Designing a nanobody against a DM2 domain

A tryptophan on one of the target's helices marks this binding site, with a methionine, a phenylalanine and several basic residues sharing the surface. The target is a DM2 domain-containing protein from Erythrobacteraceae, possibly just one domain of it, and the binder is a nanobody. All structures and effects on binding described here are computed predictions, not laboratory measurements.

Target sequence: MAGKNNALQKPVNVSSELQAVIGVATATRAQVTSKVWEYIKANGLQDSKDKRQINPDAKLGAVVGKDQLSMFKMTAAVSKHLS

Starting nanobody: QVQLQESGGGLVQPGGSLRLSCAASGRIGIIIESSWFRQAPGKEREFVATALWLIGPTFYADSVQGRFTVSRDNAKNTVYLQMNSLKPEDTAVYYCAIGVYDDDGEPYEYWGQGTQVTVSS

Computed backbone of the complex, before any changes:
């Protein structure tokens, strides 16, 4: 019955740049995504006119780039910082 | 390797309701976000609603706030858009999109083919 969920439930290593955002060195992919969103909401990084767009600050920008980007593109950029 | 099938569209009178479904099939790991967009003839595609399933909040376009609700059934890998108090200006083709982590932890985005909603008296 297990099998399928094992990779998604296992912690991954977080890059030093992403650790500055989410505060942990290991987490599952779901936890990483949740913690990034907690950071976004706490720092007001959603665009005021289009809540699907993210305007990175310096810390998040080190992970996802400095330009405005969509939620999915943010998720994709964050995933490159997991190993 | 994932397909999305929208359904539930149709013709409805102003003030009526419809529920759109977006069923995902194939190798689905975890759905992490889902969105609905719409496009009326001669207009650009516009955002309707997004749910961030990992943290809970849902965001709506101002034009649909309070009338539309996004929900899901994880057992069926299906996302829903409940549309109440429909107006003629809601007439459009509605598209769903989902973001996932697949079984190997890789992120992907998938789009459906669209379903027509027509609101007219």
């Amino acid at each position: 019955m297990a099998g399928k969920n094992n990779a998604l439930q296992k912690p991954v290593n977080v890059s030093s740049e992403l650790q500055a955002v989410i505060g942990v060195a290991t987490a599952t992919r779901a936890q990483v995504t949740s913690k990034v969103w907690e950071y976004i909401k706490a720092n007001g990084l959603q665009d005021s006119k289009d809540k699907r767009q993210i305007n990175p600050d310096a810390k998040l920008g080190a992970v996802v780039g400095k330009d405005q980007l969509s939620m999915f593109k943010m998720t994709a950029a964050v995933s490159k910082h997991l190993s | 390797q994932v397909q999305l099938q929208e359904s539930g569209g149709g013709l409805v009178q102003p003030g009526g309701s419809l529920r759109l479904s977006c069923a995902a099939s194939g190798r689905i790991g975890i759905i992490i976000e889902s969105s609905w967009f719409r496009q009326a003839p001669g207009k650009e595609r516009e955002f309707v609603a997004t749910a961030l399933w990992l943290i809970g909040p849902t965001f709506y376009a101002d034009s649909v706030q309070g009338r539309f609700t996004v929900s899901r059934d994880n057992a069926k890998n299906t996302v829903y858009l409940q549309m109440n108090s429909l107006k003629p200006e809601d007439t459009a083709v509605y598209y769903c999109a989902i973001g996932v982590y697949d079984d190997d932890g890789e992120p992907y985005e998938y789009w459906g083919q669209g379903t027509q909603v027509t609101v007219s008296s």

Residues are numbered sequentially along each chain, not by an antibody scheme. Each design makes one replacement in the baseline, the best nanobody so far, which at first is the starting sequence.

What does I30P do in the nanobody's CDR1 loop? The original isoleucine rests against the target's L8. The design comes out far behind in the prediction and is set aside. No reliable bound arrangement emerges, so its contacts are unknown. Proline may both weaken the hydrophobic pairing and force an unsuitable bend on the loop.

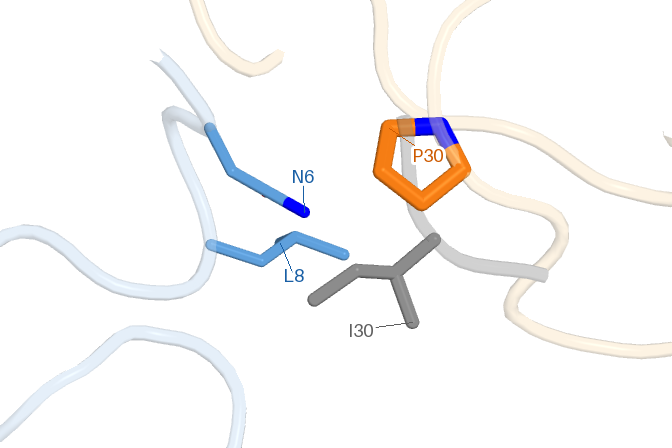
I30P beside the target's N6 and L8, with the old side chain gray, the new one orange and target residues blue. These views use one predicted model apiece and draw its polar contacts as dashes; only those that persist from model to model count as bonds in the text.

How does P107I fare in CDR3? The proline lies against the target's F72, A76 and S79. Predicted affinity is much lower, and the baseline stays. The model cannot place this nanobody with confidence. Isoleucine is hydrophobic too, so the loss probably concerns proline's compact ring or the backbone shape it imposes.

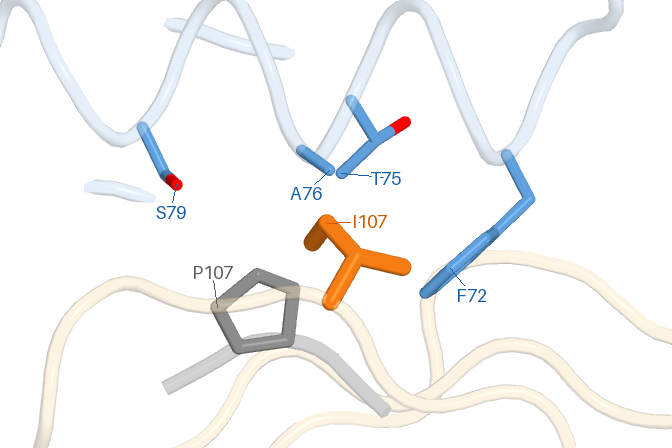
P107I laid onto the earlier design's pose, with the target's F72, T75, A76 and S79.

What follows from D103Q, also in CDR3? The aspartate contacts the target's K4. This design comes out ahead in the prediction and becomes the baseline. The glutamine only grazes the target's N5, A7 and L8. Elsewhere, the nanobody's E33 gains contact with target M71, while its T50 leaves target R52. Giving up an acid beside a lysine is no obvious gain, and these contacts do not clearly explain it.

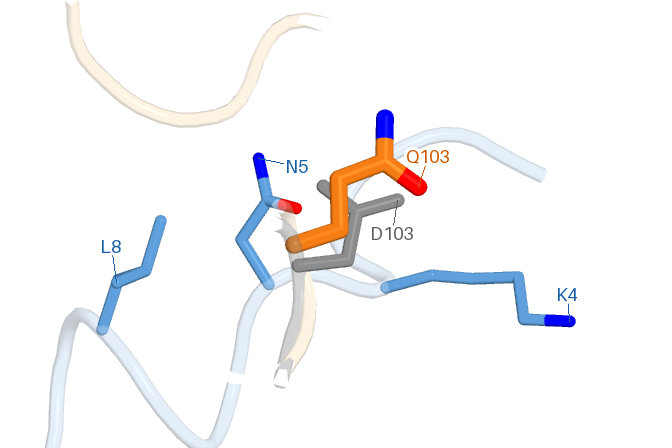
D103Q with the target's K4, N5 and L8.

What happens with Y101I? This CDR3 tyrosine lies against the target's L8, R29 and T75 and hydrogen-bonds to its T33. The predicted effect is strongly negative, and the tyrosine stays. The variant has no dependable binding position. Isoleucine offers neither a broad ring nor a hydroxyl, which likely leaves this partly polar patch poorly matched.

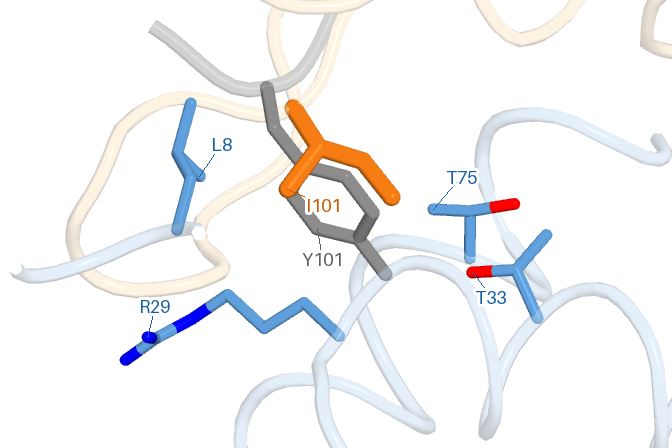
Y101I laid onto the earlier design's pose, with the target's L8, R29, T33 and T75.

How does a polar side chain do at position 107, in P107N? The proline it replaces sits on the target's F72, A76 and S79. The design is predicted to bind far more weakly and is dropped. Again the model settles on no trustworthy complex. With both a hydrophobic and a polar substitute falling behind, proline's particular geometry seems to matter.

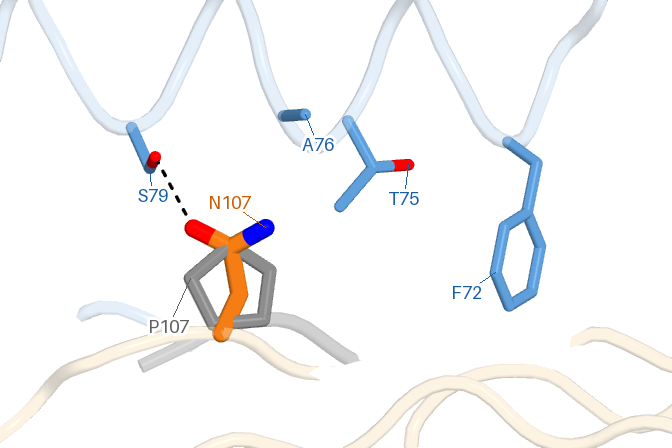
P107N with the target's F72, T75, A76 and S79.

What is the effect of D104F in CDR3? The aspartate makes only glancing contact with the target's A7. Predicted affinity is lower, so the baseline is unchanged. Phenylalanine also just brushes A7, although the nanobody's T50 regains target R52. The ring may simply be left exposed, a hydrophobic group with little to bury itself against.

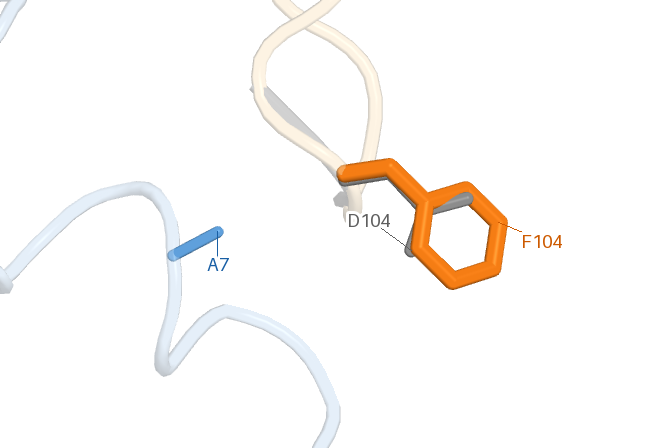
D104F beside the target's A7.

Where does I32V leave the design? In the baseline, this CDR1 isoleucine lightly touches the target's T33 and T75. The variant falls far behind in the prediction and is discarded. The nanobody shifts, bringing valine against the target's A30 and T33. Nanobody E33 trades its contact with target M71 for a hydrogen bond to T75, while nanobody L54 and I55 lose target T33 and W37, respectively. A smaller side chain may be unable to hold the original seating.

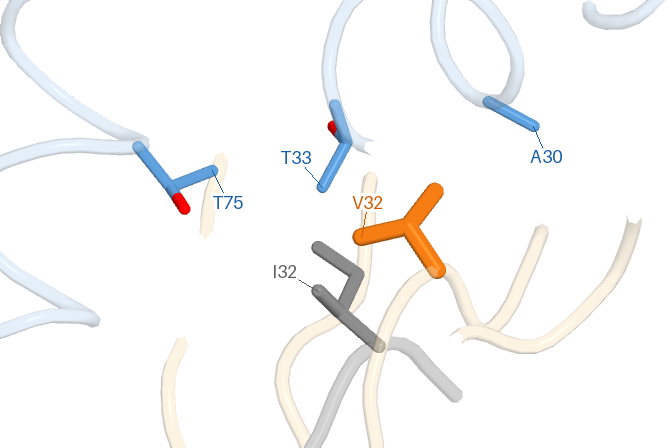
I32V with the target's A30, T33 and T75.

What comes of Y108G in CDR3? The tyrosine just reaches the target's F72. The predicted effect is positive, and the glycine is carried forward. It makes no lasting target contact itself, but the nanobody's I32 now sits against target T75. Removing a bulky, little-used side chain may let the neighboring loops settle more closely.

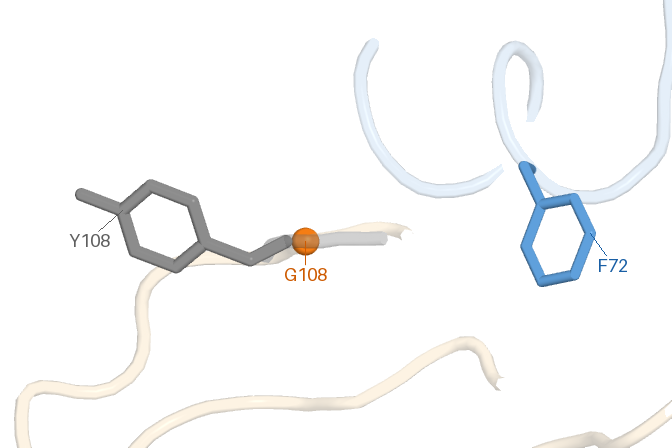
Y108G beside the target's F72.

How does L54F play out in CDR2? The leucine rests on the target's A30 and T33. The design is predicted to bind more weakly, and leucine remains. Phenylalanine finds no stable contact, the nanobody's I55 loses target W37, and its Y101 loses the hydrogen bond to target T33. The ring is probably too bulky for this stretch of helix and disturbs the residues around it.

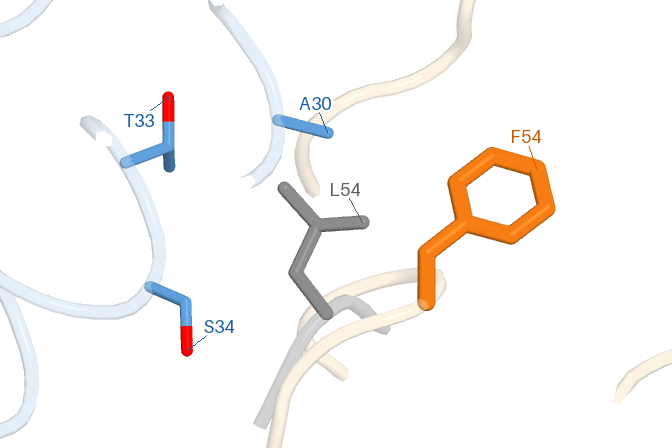
L54F with the target's A30, T33 and S34.

What does S35N change? This CDR1 serine sits at the edge of contact with the target's R52 and M71. The design comes out behind in the prediction and is not kept. Asparagine touches the target in no consistent way. It may fit less easily where a small residue sat, though the contacts say little about the cause.

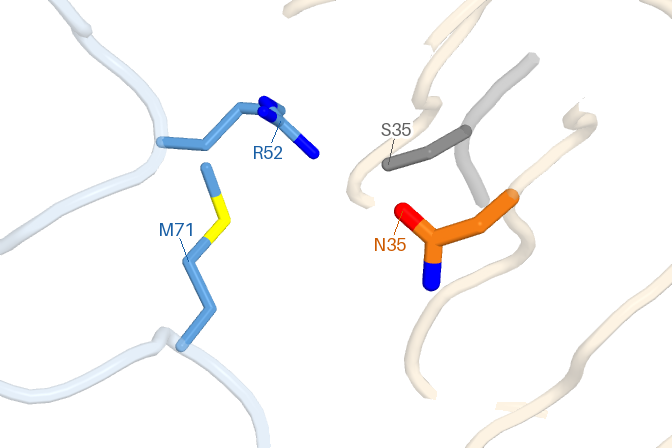
S35N with the target's R52 and M71.

What happens to CDR2 with L52N? The leucine lies against the target's tryptophan, W37. Predicted affinity is lower, and the baseline stands. Asparagine still contacts W37, but the loop's other contacts change: the backbones of nanobody L54 and I55 hydrogen-bond to target S34 and K41, respectively, and nanobody P57 takes over from I55 against W37. The new bonds apparently do not make up for poorer hydrophobic cover of the tryptophan.

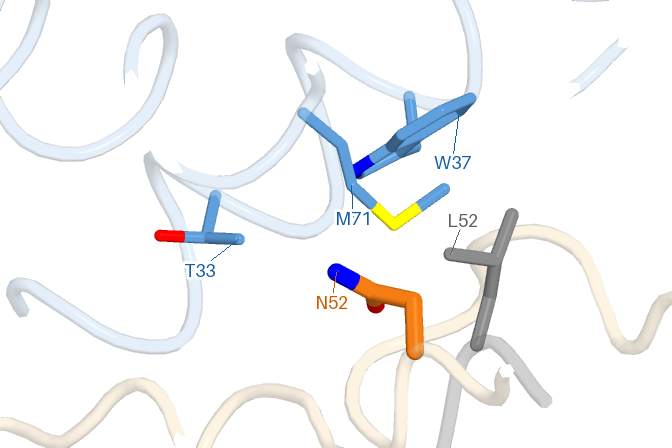
L52N with the target's T33, W37 and M71.

And what about L52F, at the same position? It too replaces the leucine resting on target W37. The predicted effect is negative, so leucine is retained. Phenylalanine reaches more of the target, touching T33, W37 and M71, but the nanobody's Y101 loses its hydrogen bond to T33. Taken with L52N, this suggests the position needs both hydrophobic character and moderate size.

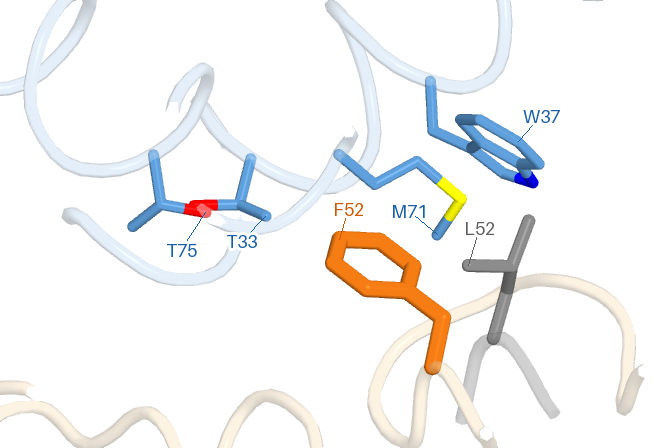
L52F with the target's T33, W37, M71 and T75.

How does P57T fare, further along CDR2? The proline skims the target's K41. The design is predicted to bind more tightly and becomes the baseline. Threonine's contact with K41 is just as light, but the nanobody's F59 now lies against target R52. Releasing proline's backbone constraint may allow that nearby ring to sit better.

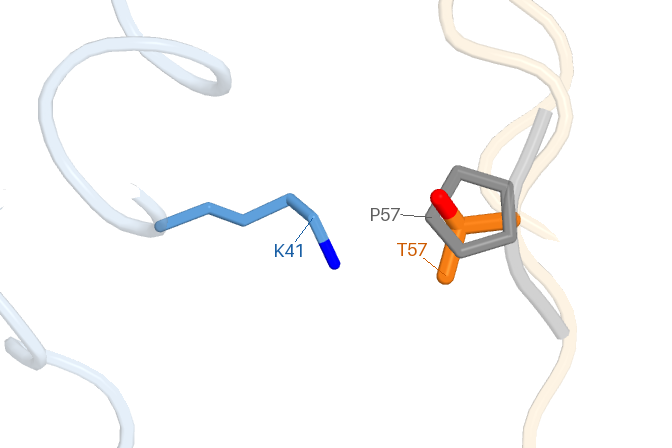
P57T beside the target's K41.

What does I32F do in CDR1? The isoleucine at this point rests on the target's T75. Predicted affinity is higher, and the phenylalanine is carried forward. Its ring meets both F72 and T75 of the target. The nanobody's L52 gains target M71 and its P107 gains F72, while its Y101 gives up T75. Together with I32V, this suggests room for a larger hydrophobic group, here one that can pair with a target aromatic ring.

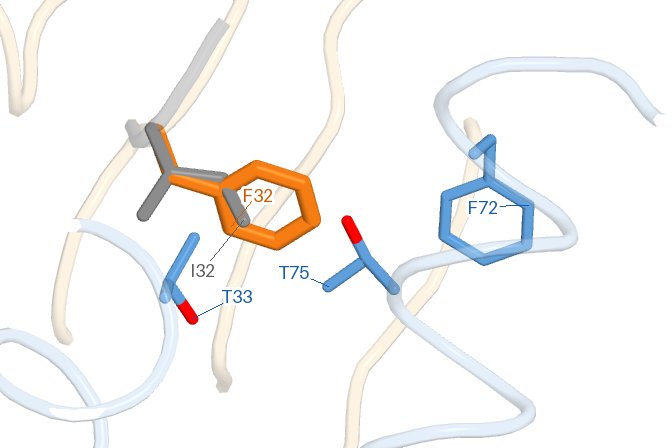
I32F with the target's T33, F72 and T75.

What is the result of Y101V? The CDR3 tyrosine now contacts the target's L8 and R29 and hydrogen-bonds to its T33. The design lands far behind in the prediction, leaving the baseline in place. Valine keeps only L8, and the nanobody's F32 and P107 both lose target F72. As with isoleucine, a short branched side chain seems unable to span this patch or supply its hydrogen bond.

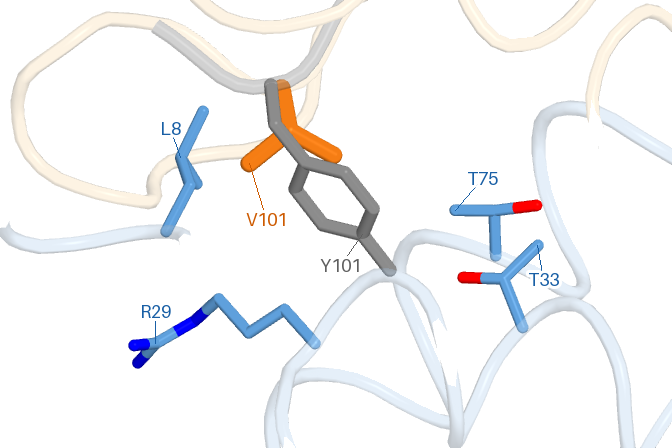
Y101V with the target's L8, R29, T33 and T75.

How does F59A turn out in CDR2? The phenylalanine lies against the target's K51 and R52. The predicted effect is negative, and the replacement is not adopted. Alanine keeps K51 but loses R52, while the backbone of nanobody L54 gains a hydrogen bond to target S34. The ring likely suits these long basic side chains, offering a surface for their carbon stems and possibly cation–π attraction.

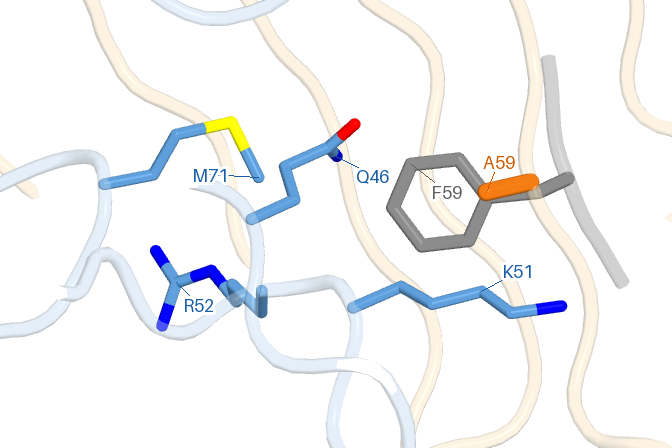
F59A with the target's Q46, K51, R52 and M71.

The best design overall is I32F+P57T+D103Q+Y108G. It is predicted to bind far more tightly than the starting nanobody, and its interface is modelled with confidence.

Final nanobody: QVQLQESGGGLVQPGGSLRLSCAASGRIGIIFESSWFRQAPGKEREFVATALWLIGTTFYADSVQGRFTVSRDNAKNTVYLQMNSLKPEDTAVYYCAIGVYDQDGEPGEYWGQGTQVTVSS

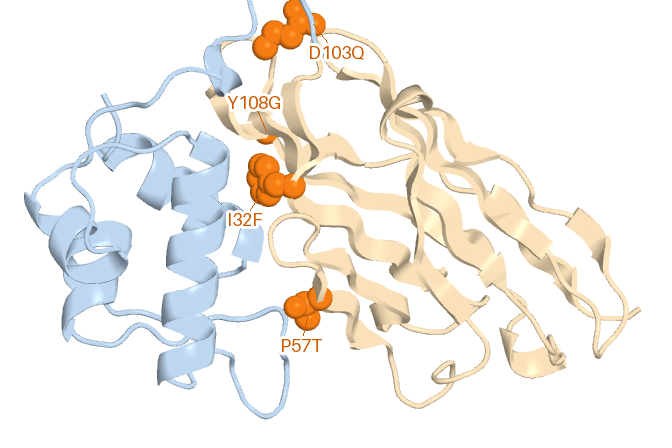
The whole final complex, with the target pale blue, the nanobody pale orange and the side chains that differ from the start as orange spheres.

What does this target want from a binder? The predictions favor a largely hydrophobic face with closely matched side-chain sizes. In CDR3, they favor tyrosine at 101, spanning the target's L8 and R29 and hydrogen-bonding to its T33, and proline at 107, against target F72, A76 and S79. In CDR1, they favor isoleucine over proline at 30, beside target L8, and an aromatic ring at 32, on target F72 and T75. In CDR2, they favor leucine at 52 for target W37 and M71, leucine at 54 for target A30 and T33, and phenylalanine at 59 for target K51 and R52.

Other nanobody contacts are present but untested by replacement: framework F37 and F47 on target R52, E33 and T50 on target M71, I55 on target S34 and W37, E109 on target F72, and a backbone hydrogen bond from G105 to target R29.

At the nanobody's margins, the predictions favor threonine at 57, glutamine at 103 and glycine at 108, which may help indirectly. They disfavor replacing Y101 or P107, shrinking 32 or 59, putting phenylalanine at 52, 54 or 104, and putting asparagine at 35 or 52. Extra contacts at one position are not expected to help if they cost the Y101 hydrogen bond or the hydrophobic cover of the target's W37.